Researcher: The target is UPF0311 protein GCM10011487_39490, from Pseudomonadota.

Target sequence: MPTRRELMGAAALLAVQGDALAATAPAGEVRTRFAFEAHVTVDAPHVIGPSAHGLRRIVPIRGGEVTGPLLQGKVVPGGADWQFVRPDGVLQIEAKYTLQATDGALIMVTNRGLRHGPPDVIDRLARGEAVDPSLYYFRTSAEFEAPLDSKHAWLNRALFIGVAQRTAAAAIIKFHELL

Starting minibinder: SASRRLRREAAEIVRIFERRRASLSASSDSRRELRKQVAENMANVAVLLFYRDARRTGRVDDSNFRALNEAAAEISDDPDRGFRRLVAILRRPR

The two are predicted to dock like this:
């Protein structure tokens, strides 16, 4: 069995080789890169109320913009976020919608996540106040489906983490590719 | 019947949003979209308020959530009427 020193040496060598080895990071290490941001505008909720999972509401997606180094385009209207607020106050989200890249390609999004924080902070968010995103937790996991014969096909083979914030009219999600 | 806490909290939400709405009455041609956003935020707060009350009291009155859904559904076409419906619900919670 290799010694701890031998394992440390191998990890240090990989770190020295830089970005070319990001996809071969040592076992157990997580690396990410920023890919793009979605600014997702929303409409008034469809209010189901208390249901089997908690407070159920469905938030229609009206549109929006996609910007960033690896994808640019628009959010196509017609998707939604199927939300419920759990009895412990955690908002659980599952958004499904379409992006259209600037080259016209359509890309399906499935974005699941959690939002929670101190009750007074959550109340300010609900009222549509500007809230420093460091005051609450809003994180997602995302998957994308892109046409195989497009320049976006790399999306089909990657998982993403979203760092999100909520404004009065939109959710803003910074998607980071897990490498 | 609606609890004293629910009535107090609902009244405070009305005061907050009526103040916010009033600040828009003299604004530019974009005021309809801003009034729509205010109404949408009010709907979100109202839904949370009634849900938290239901959890605290153990009592679920479906009529409140149906009324909120009806008011929220009006916001896209008539944000002013949607807002007024939300105020009415919060002033007389069931």
């Amino acid at each position: 069995m290799p010694t701890r020193r031998e394992l440390m040496g191998a990890a240090a060598l990989l770190a020295v080789q830089g970005d070319a080895l990001a996809a071969t990071a040592p076992a157990g290490e997580v690396r990410t890169r920023f890919a793009f941001e979605a600014h997702v505008t929303v409409d008034a909720p469809h209010v189901i109320g208390p249901s089997a999972h908690g407070l159920r509401r469905i938030v229609p997606i009206r549109g929006g913009e996609v910007t960033g180094p690896l994808l640019q385009g628009k959010v196509v209207p017609g998707g939604a976020d199927w939300q419920f607020v759990r009895p412990d106050g955690v908002l659980q989200i599952e958004a499904k919608y379409t992006l259209q890249a600037t080259d016209g390609a359509l890309i399906m999004v499935t974005n699941r996540g959690l939002r929670h924080g101190p009750p007074d902070v959550i109340d300010r968010l609900a009222r549509g106040e500007a809230v420093d995103p460091s005051l609450y937790y809003f994180r997602t996991s995302a998957e994308f489906e892109a046409p195989l014969d497009s320049k976006h096909a790399w999306l089909n083979r990657a998982l993403f983490i979203g760092v999100a914030q909520r404004t009065a009219a939109a959710a803003i999600i910074k998607f980071h590719e897990l490498l | 019947s609606a609890s004293r806490r629910l009535r107090r909290e609902a009244a405070e939400i009305v005061r907050i949003f009526e103040r916010r709405r009033a600040s828009l009455s003299a604004s530019s041609d974009s005021r309809r979209e801003l009034r729509k956003q205010v109404a949408e935020n009010m709907a979100n707060v109202a839904v949370l308020l009634f849900y938290r009350d239901a959890r605290r009291t153990g009592r679920v009155d479906d009529s409140n959530f149906r009324a909120l859904n009806e008011a929220a559904a009006e916001i896209s076409d008539d944000p002013d009427r949607g807002f007024r419906r939300l105020v009415a619900i919060l002033r007389r919670p069931r």

Modeller: All structures and binding outcomes here are computed rather than measured.

Researcher: What does A43I do in the binder's second helix?

Modeller: It is predicted to strengthen binding. The alanine has no steady partner, while isoleucine rests against target P45. That added nonpolar contact probably outweighs the loss of binder I75's contact with target A44. This design becomes the current lead.

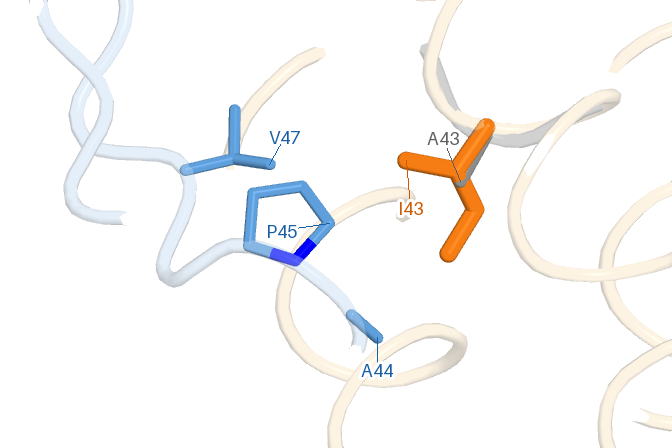
A43I near target A44, P45 and V47, with the old side chain gray, the new one orange and target residues blue. Here and below, any dashes link polar atoms that lie close in one sampled model; a bond that most other predictions lack is treated as absent in the text.

Researcher: What about R20L, E40D, E70R and S76P together?

Modeller: The predicted effect is strongly negative, with no reliable bound structure. In the lead, binder R20 hydrogen-bonds to target R127's backbone, which leucine's side chain cannot do. Binder E40 bonds to target A44's backbone, and aspartate has less reach. Binder positions 70 and 76 have no steady partners, though proline could disrupt the third helix. No single change can be blamed.

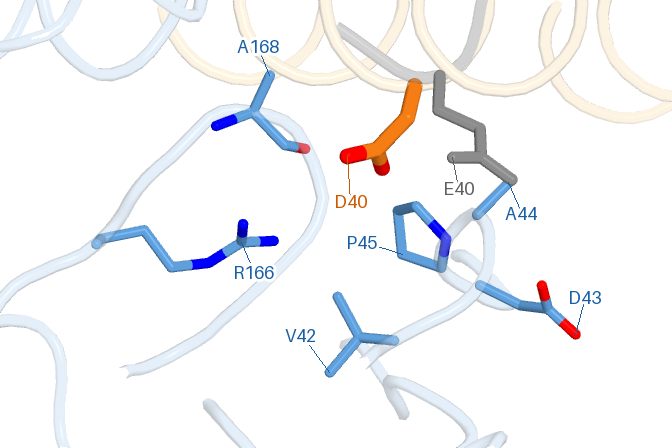
E40D near target D43, A44 and P45.

Researcher: And V47A in the binder's second helix?

Modeller: It is predicted to be harmless, but brings no gain. Alanine still meets the target's own V47 and gives up target L55, so that contact seems dispensable. The lead keeps valine.

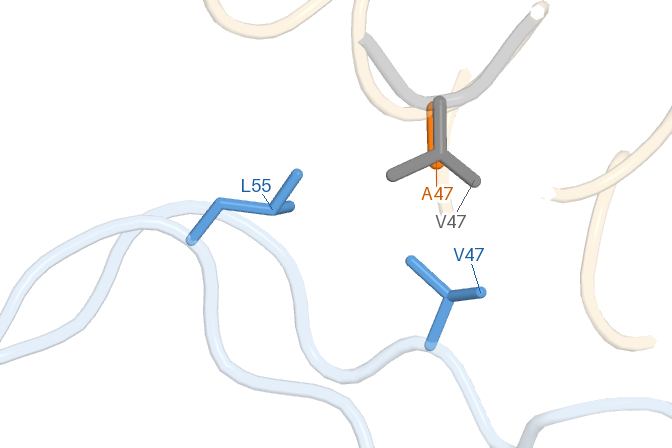
Binder V47A beside target V47 and L55.

Researcher: How do N44D, Y51P, R52E and A72Y fare?

Modeller: This design ranks far worse and cannot be placed with confidence. Proline removes the binder ring lying against target P50, G54 and L55, and may kink the second helix. R52E turns a salt bridge with target D123 into likely repulsion. N44D adds charge by target A126, and A72Y adds bulk by target A44 and P45. Any could contribute.

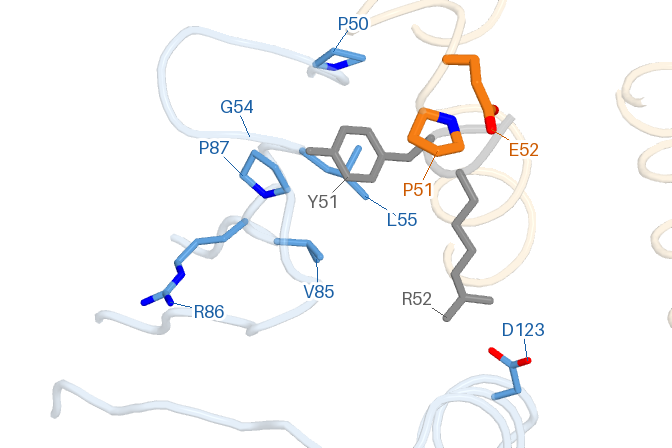
Y51P and R52E, laid onto the earlier pose, near target P50, L55 and D123.

Researcher: What comes of A2P, at the start of the first helix?

Modeller: The predicted effect is neutral. Neither residue has a steady target contact. Binder Y51 picks up target V85, with no evident benefit, and the lead stays unchanged.

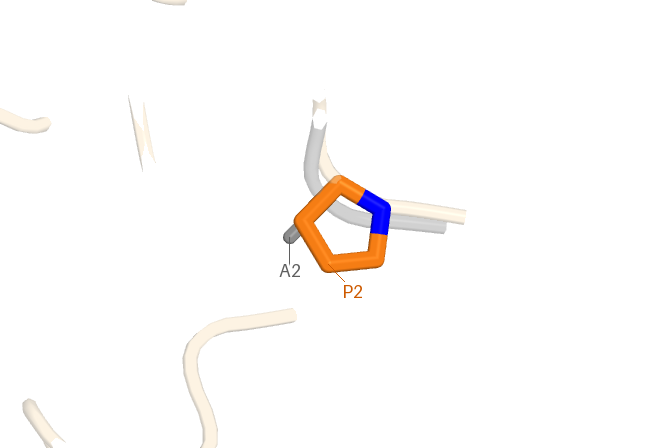
A2P, with no target residue close enough to draw.

Researcher: And Q37W, in the second helix?

Modeller: It is expected to hurt badly. Glutamine lies against target A168 and A169, while tryptophan keeps only A169. Elsewhere, binder N41 gains packing against target A168, and binder R55 bonds to target P87's backbone. The ring may suit this loop poorly, but the contacts don't explain so large a drop.

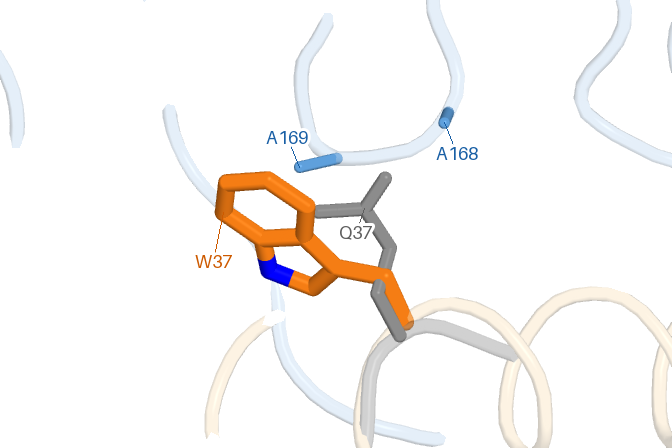
Q37W beside target A168 and A169.

Researcher: What happens with N44Q, L48A and N69R?

Modeller: They are predicted to weaken binding greatly, leaving the pose uncertain. Binder N69, in the third helix, hydrogen-bonds to target V47's backbone, a geometry the longer arginine may not reproduce. N44Q lengthens a side chain by target A126, and L48A shrinks one that grazes target L55, V85 and A126. Their effects cannot be separated.

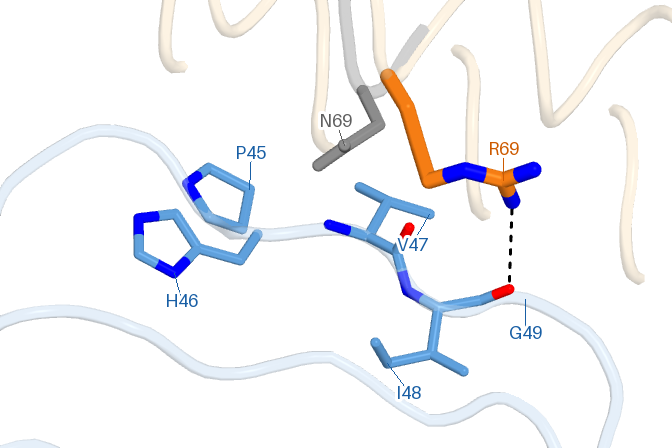
N69R near target H46, V47 and G49.

Researcher: What about L48F alone?

Modeller: It is predicted to be very harmful, and no dependable pose emerges. Leucine's light contact with target L55, V85 and A126 might suggest spare room, but a rigid ring may not fit that space.

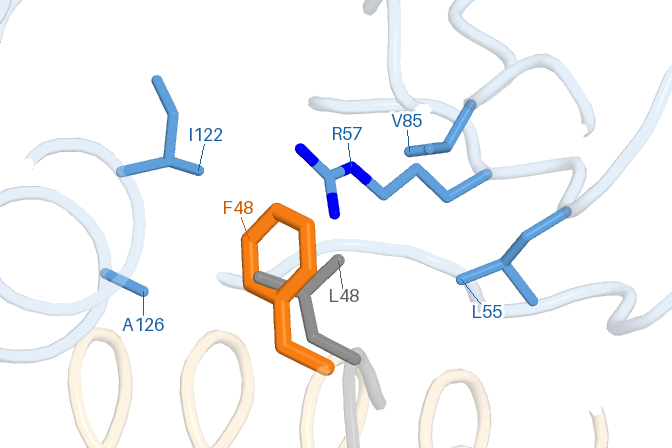
L48F near target L55, V85 and A126.

Researcher: How does I43L compare with the current lead?

Modeller: It ranks worse. Leucine still meets target P45, but binder F65 loses target V47. The two side chains are the same size, so isoleucine's branching probably seats this region better. Isoleucine stays.

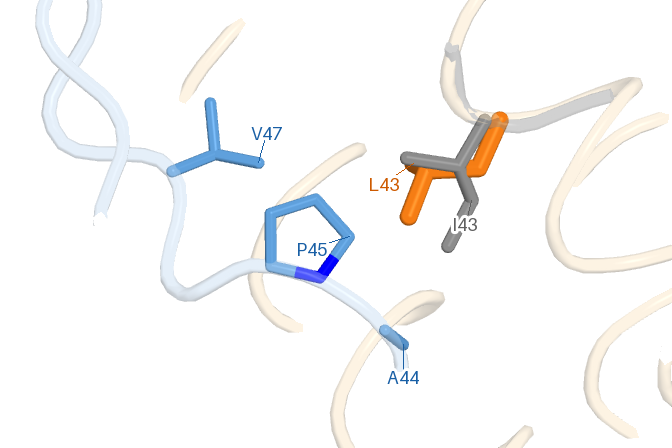
I43L beside target A44, P45 and V47.

Researcher: And N41S, V47K and N69W in the binder?

Modeller: Together they are expected to hurt severely, and the binder finds no convincing placement. Serine may fall short of target A168's backbone, which binder N41 bonds to. Lysine brings charge to nonpolar target V47 and L55, and tryptophan replaces the amide that bonds to target V47's backbone. Each is a plausible cause.

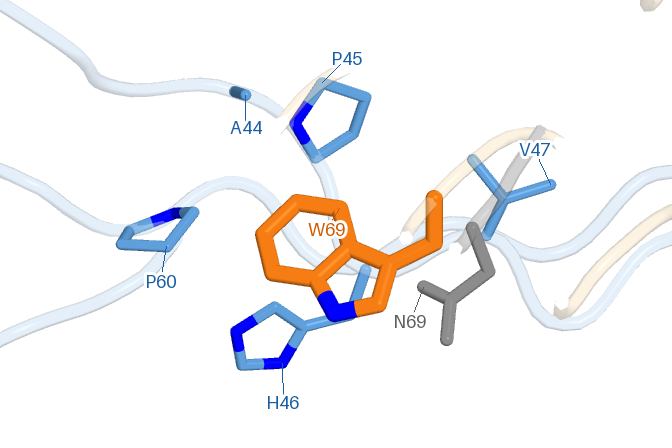
N69W, laid onto the earlier pose, near target P45, H46 and V47.

Researcher: What does R55H do, late in the second helix?

Modeller: Its predicted effect is strongly negative, with no trustworthy pose. The binder's arginine lies along target P87. The shorter histidine may lack that reach, though this contact hardly explains the size of the loss.

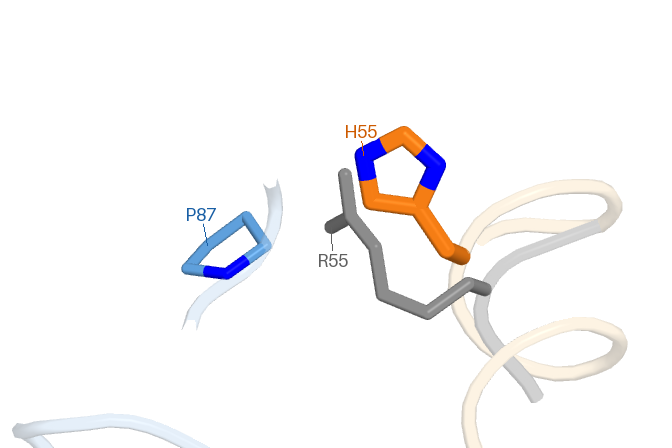
R55H beside target P87.

Researcher: What about K36R, V45S and A72G?

Modeller: They are predicted to be helpful. Binder R36 keeps the salt bridge to target D43 and now lies against target R62 despite their like charges. Binder S45 touches target A126 and R127 more lightly than valine does, G72 only skims target A44, and Y51 gains target V85. No single change can take the credit, and all three enter the current lead.

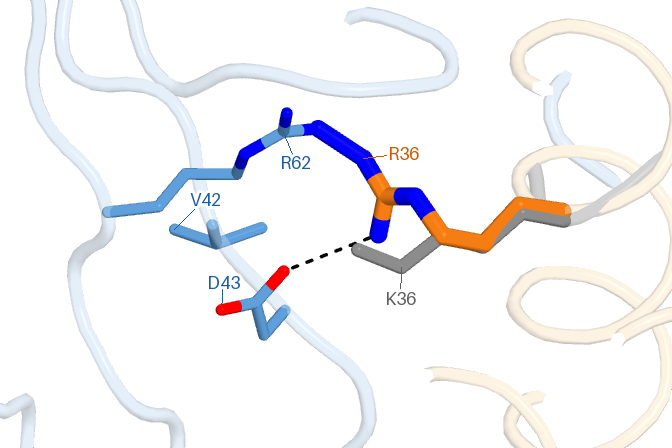
K36R near target V42, D43 and R62.

Researcher: How does L48F fare in this lead?

Modeller: It ranks far worse. Leucine brushes target L55, R57, V85, I122, D123 and A126. With phenylalanine, the binder shifts and the ring has no steady partner, again suggesting a poor fit at the original site.

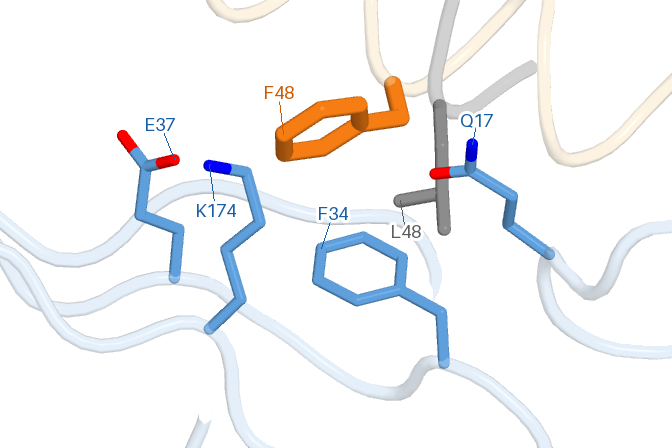
L48F, with the old binder laid onto the new pose, near target Q17, F34, E37 and K174.

Researcher: And binder changes F17D, V47I, R52H and N69L?

Modeller: They are predicted to weaken binding sharply, with no credible pose. F17D removes a first-helix ring resting against target R127. Histidine is a poor substitute in the salt bridge to target D123, and leucine's side chain cannot bond to target V47's backbone. V47I adds bulk by target V47 and L55. The cause remains unresolved.

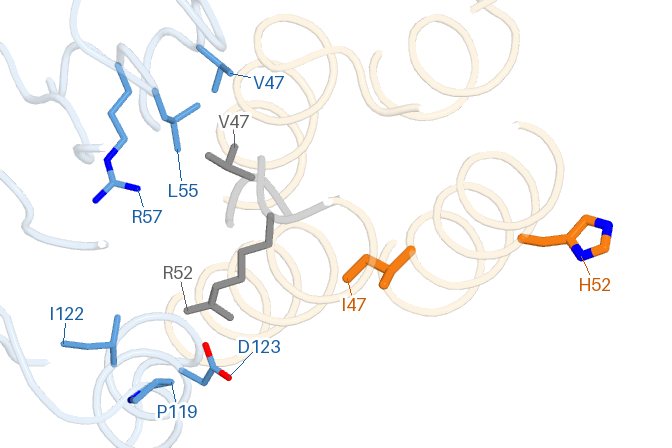
Binder R52H and V47I, laid onto the earlier pose, near target V47, L55 and D123.

Researcher: What do E40I, N41D, N44F and V47A do in the binder's second helix?

Modeller: They are predicted to strengthen binding. Binder I40 gives up a hydrogen bond to target A44 but removes a negative charge beside target D43, and nestles against both and A169. Binder D41 forms a salt bridge with target R166 and bonds to the backbone of A169 instead of A168. Binder F44 trades target A126 for P45, R57 and V59, while binder A47 keeps target V47.

Elsewhere, binder S45 bonds to target A126's backbone, Y51 loses target V85, and F65 loses target L55. Better charge matching and broader nonpolar contact probably help, though neither is isolated. This becomes the current lead.

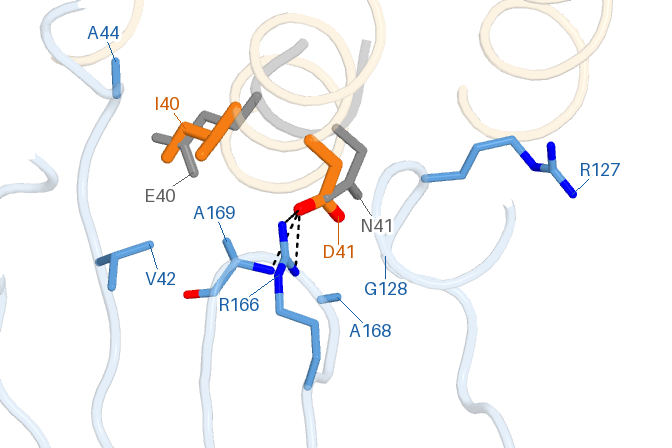
N41D and E40I near target A44, R166, A168 and A169.

Researcher: What about D41A, L48F, Y51L and S76N?

Modeller: The combination is predicted to be very harmful. Binder A41 loses the links to target R166 and A169, keeping only A168. Binder L51 holds target L55 and gains G49, but loses P50 and G54. Binder F48 now meets target I122 and A126, N76 grazes target D43 and A44, and R36 regains a bridge to target D43 and contact with R62. The lost interactions may outweigh these gains, but L48F is also suspect.

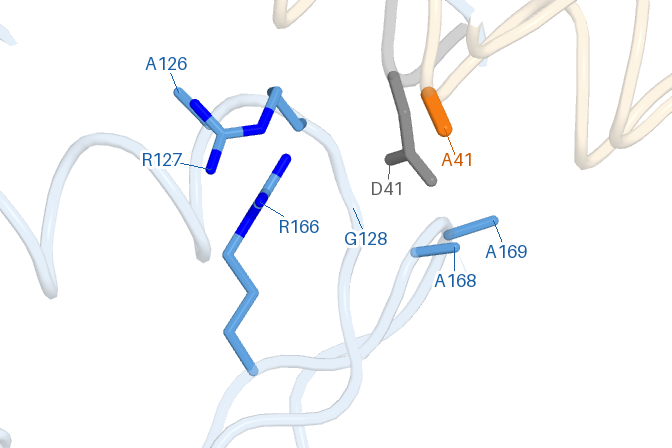
D41A near target R166, A168 and A169.

Researcher: Which design is best overall?

Modeller: The one carrying K36R, E40I, N41D, A43I, N44F, V45S, V47A and A72G. It ranks far better than the start, with a confidently predicted interface.

Final sequence: SASRRLRREAAEIVRIFERRRASLSASSDSRRELRRQVAIDMIFSAALLFYRDARRTGRVDDSNFRALNEAGAEISDDPDRGFRRLVAILRRPR

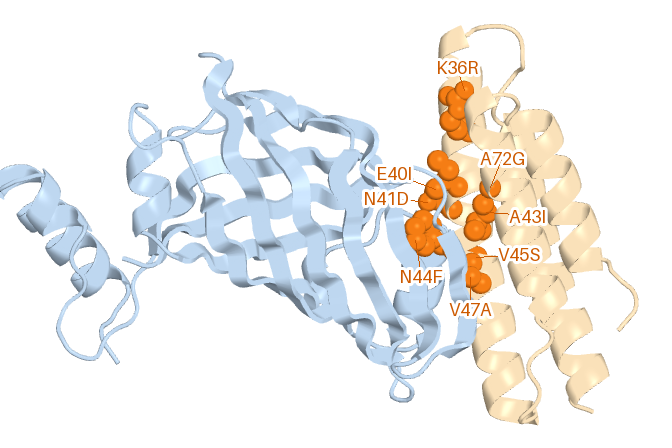
The final complex, with the target pale blue, the binder pale orange and changed side chains as orange spheres.

Researcher: What does this target want from a binder?

Modeller: The predictions favor a second helix with nonpolar side chains at 40, 43 and 44, covering target A44, P45 and V59. Isoleucine at 43 has the clearest support, while alanine suffices at 47.

The best design also pairs binder E33, D41 and R52 with target R62, R166 and D123. Binder S45 bonds to the target backbone at A126 and R127, R20 at R127, and N69 at V47. Binder rings F17, Y51 and F65 rest against target R127, L55 and P50, respectively. These roles rest on modelled contacts or grouped changes, so they are less certain.

The predictions favor keeping binder Q37, L48 and R55, and avoiding tryptophan at 37, phenylalanine at 48, histidine at 55 and, less strongly, leucine at 43.